# A nanobody against a DUF4258 domain-containing protein

The target was a protein containing DUF4258, a domain of unknown function.

Target sequence: MTELRYHMEPVMDLSDSVYYRNYRLTRHSIERYIERIGSDLGNMIADLDSSWLFDARNKRAARKVSASVYKSEQSGGWALTNGNAVFIVMPENKRHVIVTTLLMEGFK

Starting nanobody: QVQLQESGGGVVGPGGSLRLACAFSGRISSIEQIAWFRQTPGEERDFVAAIRFDDDSTSYGDFVEGRFTITRDNAKNTVNLQMNFLKPEDTADYYCAALVYEGTGPPKSYWGQGTQVTVSS

The predicted pose of the binder on its target:
């Protein structure tokens, strides 16, 4: 039986992944969020809570961002966004893994 | 497989109140959250508020500034947006949307047709 642990508060494991709700935020995705969005893990959690499914018709997205989302979708993933941060998501054993974070308009 | 219908829009003066309702039906057990968005002509949709179905936790867009409250009515299968202290800049089409997960694959987003809110002096 695969157990999906649902965490109301962020929990870090030995690999520096952070578990929140049914997400696993990889160390890489957190580092990219801090680097590219310019904020911290607490704000990453808040941004995820206000994110919705990325719309490929979004004119504000940099071409590199749209290409990354397309690659994720070709591999069975998707992307979430709050209009500024874009989270690339892949399924893994009933968890939603945030594999990296991009800035919507690119370059930071 | 989820149907949404907004209601409650209208015209009010500045400082007034409106209560929007989003009636949802279909495969409601698959709904992860319902959110309200708003859109003015020529602009992208703005996130207004969301409520998650597993624990009823809520999120709000920064511009809400404590003026709106999202709630869920399980008896009526509605998600409601109480909007207080309305300003002219709140004028928009308001949409509810459902984020739906079925299995382990990508989620789907289902949208209502919108309800107009106009705040005018």
């Amino acid at each position: 039986m695969t157990e999906l642990r649902y965490h109301m508060e962020p929990v870090m494991d030995l690999s520096d992944s952070v578990y929140y709700r049914n997400y696993r935020l990889t160390r890489h995705s957190i580092e990219r969020y801090i680097e590219r969005i310019g904020s911290d893990l607490g704000n990453m959690i808040a941004d995820l809570d206000s994110s919705w499914l990325f719309d490929a018709r979004n004119k504000r997205a940099a071409r590199k961002v749209s290409a990354s989302v397309y690659k994720s979708e070709q591999s069975g993933g998707w992307a979430l966004t709050n209009g500024n941060a874009v989270f690339i998501v892949m399924p893994e054993n009933k968890r939603h893994v945030i594999v990296t974070t991009l800035l919507m308009e690119g370059f930071k | 497989q989820v149907q949404l219908q907004e209601s409650g829009g209208g015209v009010v003066g500045p400082g007034g109140s409106l209560r929007l309702a989003c009636a949802f039906s279909g495969r409601i057990s698959s709904i992860e959250q319902i959110a309200w968005f708003r859109q003015t002509p020529g602009e992208e949709r703005d996130f207004v508020a969301a409520i998650r179905f597993d624990d009823d936790s809520t999120s709000y867009g920064d511009f809400v500034e404590g003026r709106f409250t999202i709630t869920r009515d399980n008896a009526k299968n509605t998600v409601n947006l109480q909007m207080n202290f309305l300003k002219p800049e709140d004028t928009a089409d308001y949409y509810c949307a459902a984020l739906v997960y079925e299995g382990t694959g990508p989620p789907k987003s289902y949208w209502g047709q919108g309800t107009q809110v106009t705040v005018s002096s």

The site on the target ran from a helical stretch around D49 and S50 into a loop bearing W52 and L53. It also took in loop residues Y6, M8 and R21 and strand residues W78 and H96. Both chains are numbered sequentially, without an antibody numbering scheme.

All structures and binding effects here were model predictions, and experiments might show something different. Each variant was made from, and compared with, the best design up to that point, called the parent.

## CDR2 and the CDR3 loop

R52Q, in CDR2, was predicted to weaken binding. The arginine had formed a salt bridge with target D49 while lying against target R21, despite their like charges. Glutamine only grazed R21, and the binder's D54 and D55 lost their contacts with target Y6 and M8, respectively. The long, charged side chain may have helped seat the whole loop.

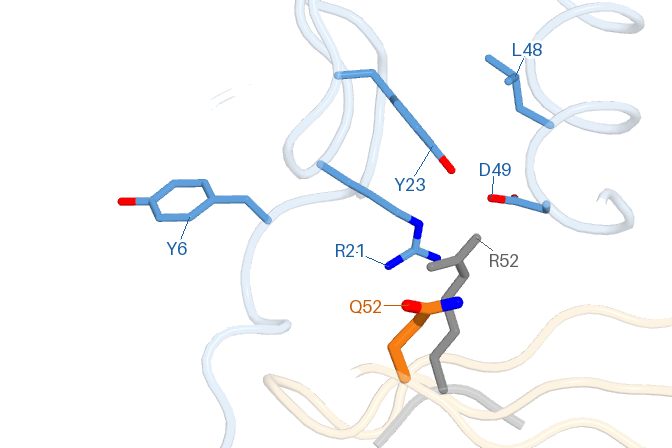
R52Q, with the old side chain in gray, the new one in orange and target Y6, R21, Y23, L48 and D49 in blue. Only one of the repeated predictions is pictured each time, with dashes for its possible hydrogen bonds; the text counts only contacts that most of the models share.

T104D, in CDR3, left predicted binding about the same. Both side chains merely brushed target W78 and P91, so the added charge probably had little to act on.

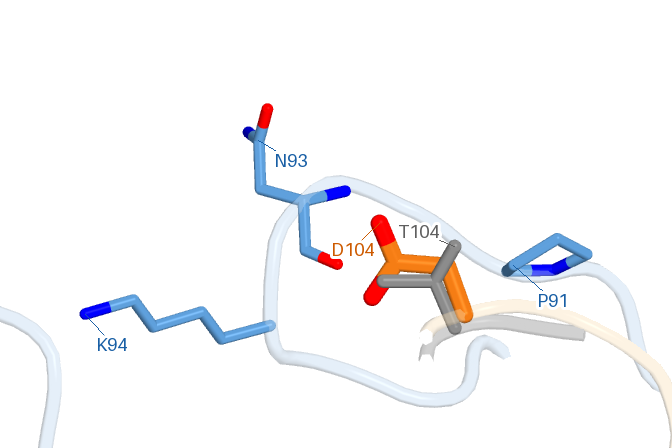
T104D beside target P91, N93 and K94.

S59A, in CDR2, was also neutral in the calculation. Serine had hydrogen-bonded to the backbone of target D49, whereas alanine simply rested against D49 and S50. Binder D54 lost its hydrogen bond to target Y6 as well, suggesting that neither bond was essential.

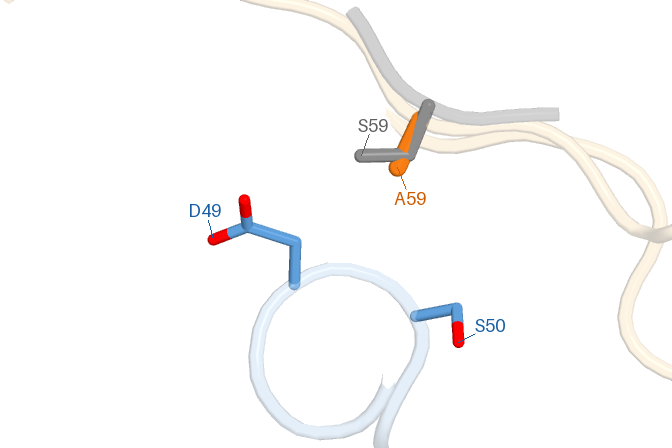
S59A with target D49 and S50.

S109Q, in CDR3, was predicted to improve binding. Serine had hydrogen-bonded to target W52. The longer glutamine lay against target L53 and bonded to its backbone, a reach that plausibly explained the gain.

The surrounding contacts also rearranged. Binder Q33 and E44 gained hydrogen bonds to the backbones of target S51 and K59, respectively. Binder F47 met target W52 as Q33 and A35 left it, and binder S59 lost its bond to target D49. This variant became the parent.

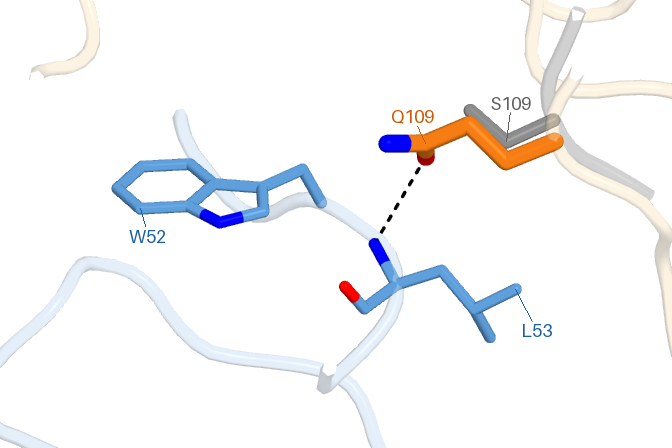
S109Q with target W52 and L53.

## CDR1 and CDR2 around target R21 and D49

The predicted effect of S57D, in CDR2, was negative. Aspartate turned serine's hydrogen bond with target R21 into a salt bridge, but it also placed a negative charge near target D49. That repulsion probably outweighed the new pairing.

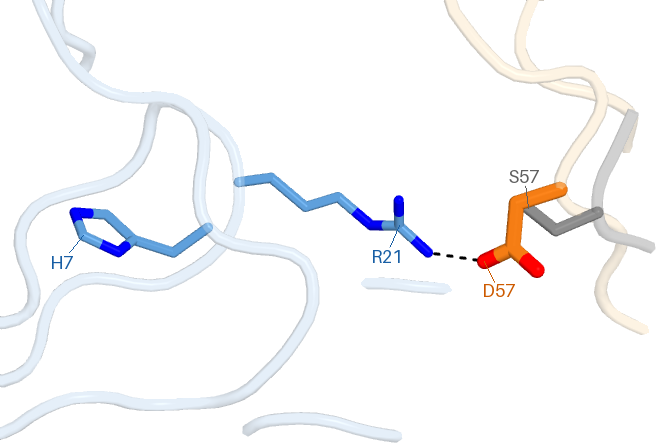
S57D near target H7 and R21.

Q33S, in CDR1, made no appreciable difference to predicted binding. The shorter serine gave up glutamine's hydrogen bond to the backbone of target S51 and found no lasting replacement, so that bond apparently contributed little.

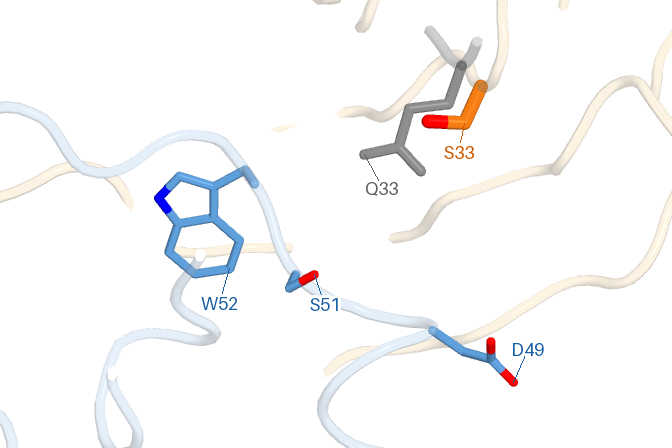
Q33S with target D49, S51 and W52.

For S57H, the predicted effect was negligible. Histidine traded the hydrogen bond to target R21 for contact with target D49. Since a larger, mostly uncharged residue was tolerated, aspartate's problem looked more like charge than size.

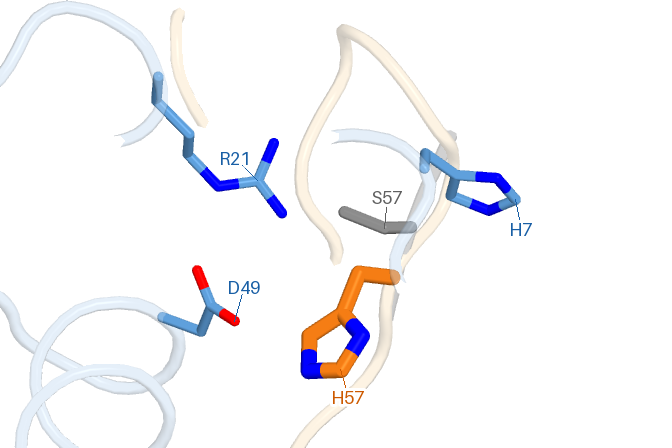
S57H with target H7, R21 and D49.

I28T, in CDR1, was neither favored nor disfavored by the calculation. Neither residue made steady contact with the target, consistent with a position outside the interface.

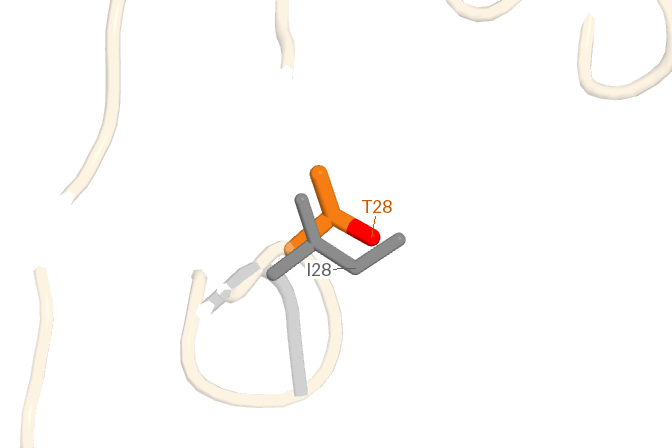
I28T, with no target residue close enough to be drawn.

R52P was predicted to impair binding severely. Arginine had lain against target R21, but proline scarcely reached it, and the nanobody shifted on the target. Binder Q33 and E44 lost their hydrogen bonds to the target backbone, and binder F47 left target W52. A new salt bridge between binder E44 and target R60 did not compensate. Besides removing arginine's reach and charge, proline may have strained CDR2.

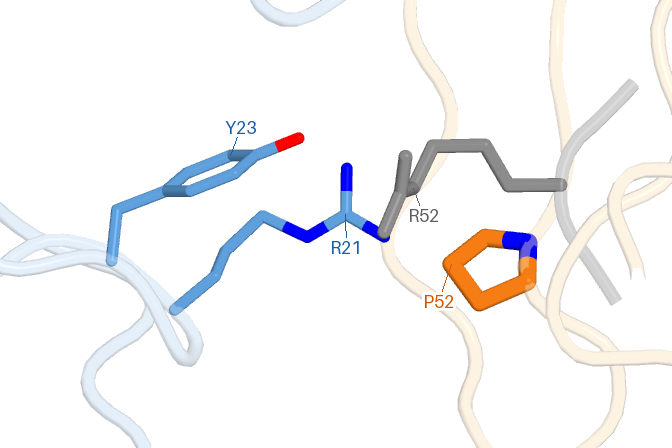
R52P with target R21 and Y23.

## The hydrophobic surface at target W78, L53 and W52

P106D, in CDR3, was strongly disfavored by the calculation. The proline ring had rested against target W78, whereas aspartate made only glancing contact with W78 and G76. Binder L99 gained contact with target L53, but a carboxylate was probably a poor substitute for a rigid, nonpolar ring beside a tryptophan.

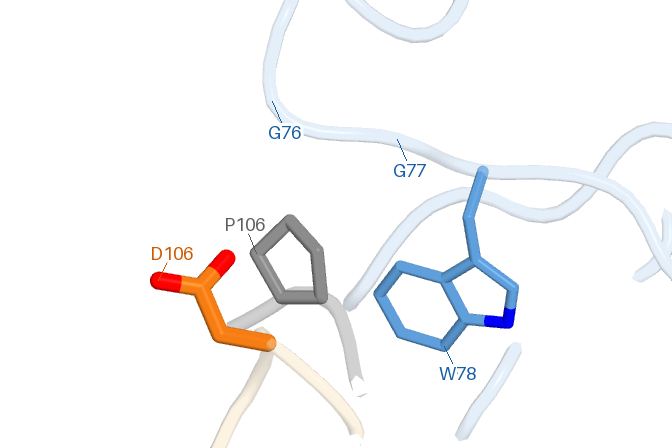
P106D with target G76, G77 and W78.

At the next position, P107T had a large negative predicted effect. Proline had contacted both target L53 and W78. With threonine, the complex could not be placed reliably, so no new contacts could be assigned. The two prolines may have both supplied nonpolar surface and held CDR3 in shape.

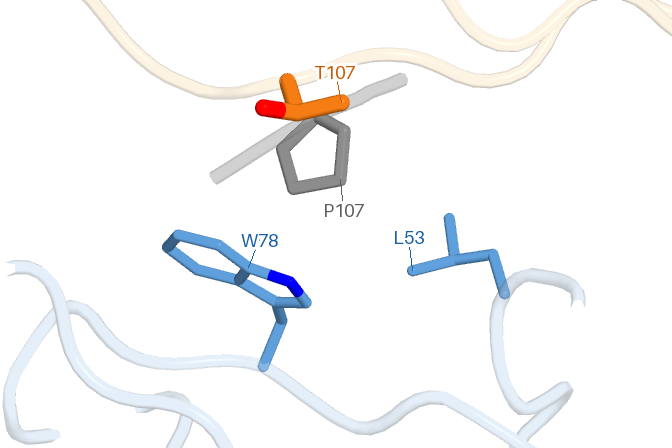
P107T laid onto the parent's pose, with target L53 and W78.

A35L, in CDR1, was predicted to strengthen binding. Alanine had no stable target contact in the parent, while leucine extended to target W52. The larger hydrophobic side chain likely filled space beside the indole ring. The mutation was carried forward with S109Q.

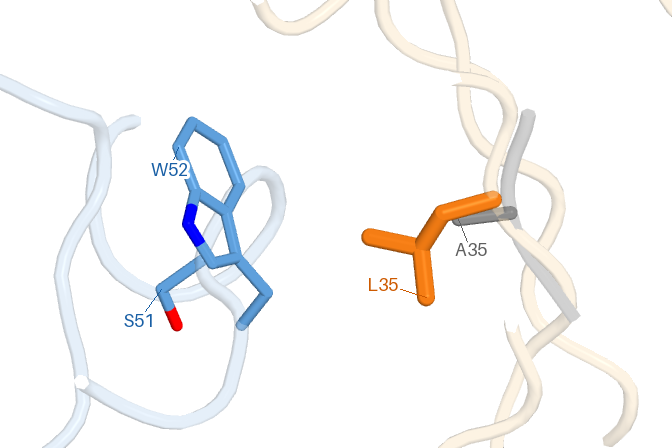
A35L with target S51 and W52.

## CDR2 and the helical face at target D49

R52H was disfavored by the calculation. Histidine kept contact with target R21, removed the close pairing of positive charges, and touched target D49 with a hydrogen bond to its backbone. Binder F47 also reached target S50. However, binder E44 and D46 both lost their interactions with target R60, and these distant losses may have outweighed the local gains.

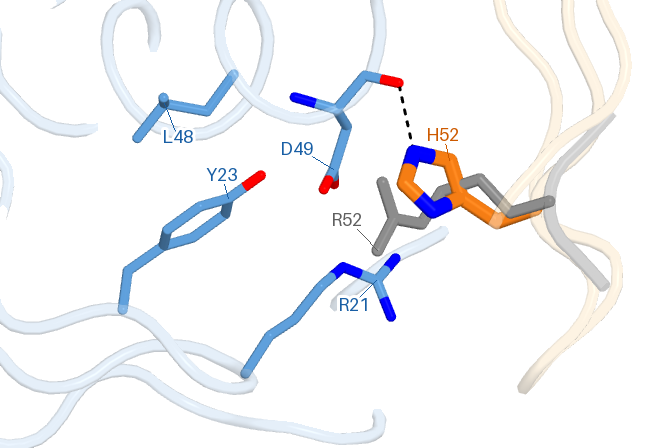
R52H with target R21, Y23, L48 and D49.

R52F was predicted to weaken binding greatly. Phenylalanine kept the contact with target R21 and added one with D49, and binder F47, D55 and S59 gained contacts too. But binder L35 came away from target W52, and binder Q33 and E44 lost their hydrogen bonds to the target backbone. Every replacement for arginine had disturbed contacts elsewhere, suggesting that its length, flexibility and charge helped position the nanobody.

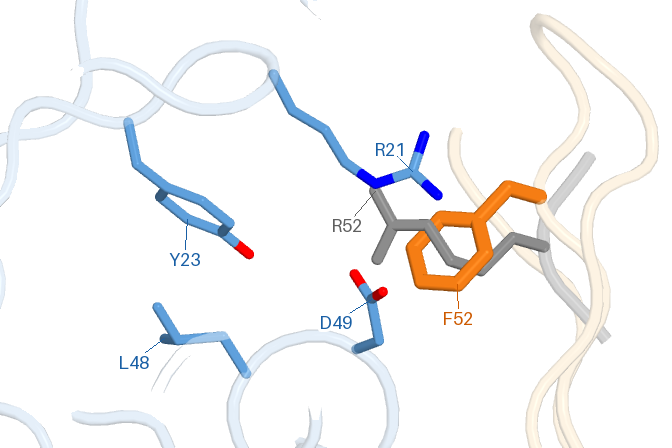
R52F with target R21, Y23, L48 and D49.

The predicted effect of S59Y was positive. In the parent, serine touched only target S50. Tyrosine spread across target A46, D49 and S50 and hydrogen-bonded to D49. Binder R52 regained its salt bridge with D49 and binder D54 its hydrogen bond to target Y6, although binder E44 lost some contact with target K59. A broad ring with a polar tip seemed well suited to this partly polar helical face, and the variant became the parent.

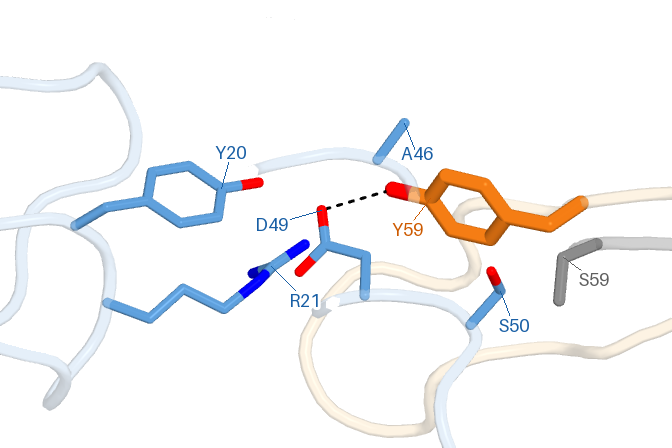
S59Y with target Y20, R21, A46, D49 and S50.

Y59L was predicted to impair binding sharply. Of tyrosine's contacts, leucine retained only the one with target S50, and the salt bridge between binder R52 and target D49 disappeared. Hydrophobic bulk alone was apparently insufficient, though this variant could not separate the value of the ring from that of its hydroxyl.

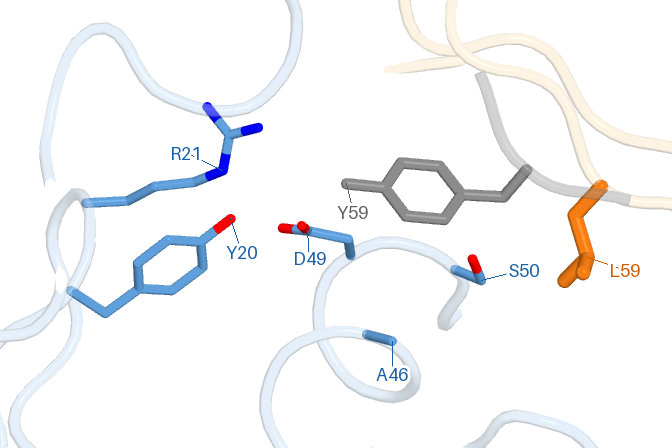
Y59L with target Y20, R21, A46, D49 and S50.

D55N, in CDR2, left predicted binding essentially unchanged. Asparagine stayed against target M8 but lost the salt bridge to target R21, while binder Q33 and E44 picked up contacts with target D49 and K59, respectively. The charge seemed dispensable, perhaps because neighboring binder D54 could also pair with R21. The parent was retained.

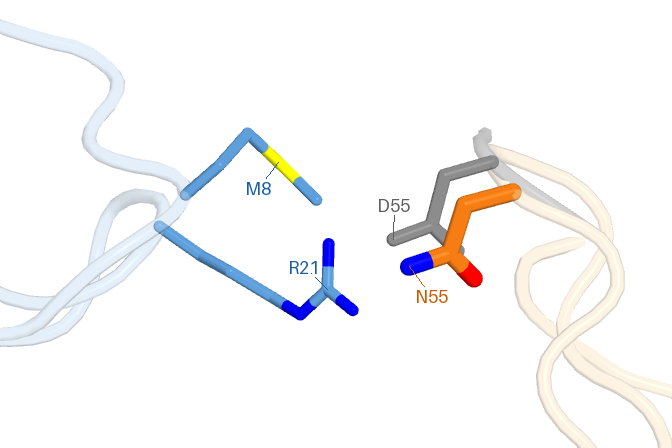
D55N with target M8 and R21.

## The whole interface

The best design was A35L/S59Y/S109Q. It was predicted to bind far better than the starting nanobody, and its interface was modelled with confidence.

Final nanobody: QVQLQESGGGVVGPGGSLRLACAFSGRISSIEQILWFRQTPGEERDFVAAIRFDDDSTYYGDFVEGRFTITRDNAKNTVNLQMNFLKPEDTADYYCAALVYEGTGPPKQYWGQGTQVTVSS

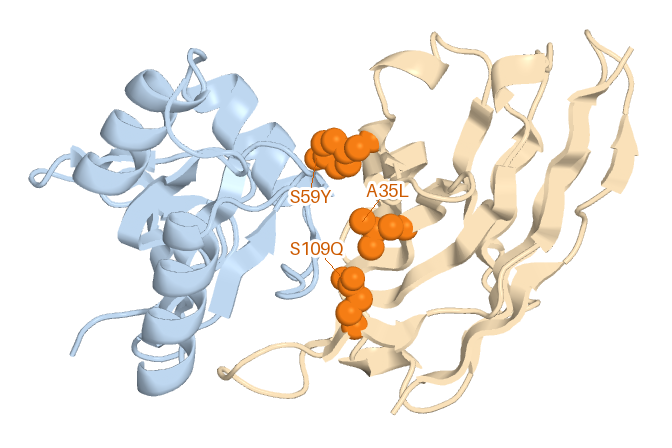
The final complex, with the target in pale blue, the binder in pale orange and the side chains that differ from the start as orange spheres.

The predictions favored nonpolar cover for the target's tryptophans. Binder L35 joined framework F37 and F47 around target W52, while binder P106 and P107 lay against target W78 alongside Y101, although the two phenylalanines and Y101 were never varied. At target L53, the calculation preferred glutamine at binder position 109, long enough to touch the leucine and bond to its backbone. Around target D49, it favored arginine at binder position 52 and tyrosine at 59, which together offered a complementary charge, a broad ring and hydrogen bonds.

Binder positions 28, 33, 55 and 104 tolerated the substitutions tried, and position 57 accepted histidine. The changes to avoid, according to the predictions, were replacing binder R52, putting polar residues in place of P106 or P107, exchanging Y59 for leucine, and adding a negative charge at position 57, close to target D49.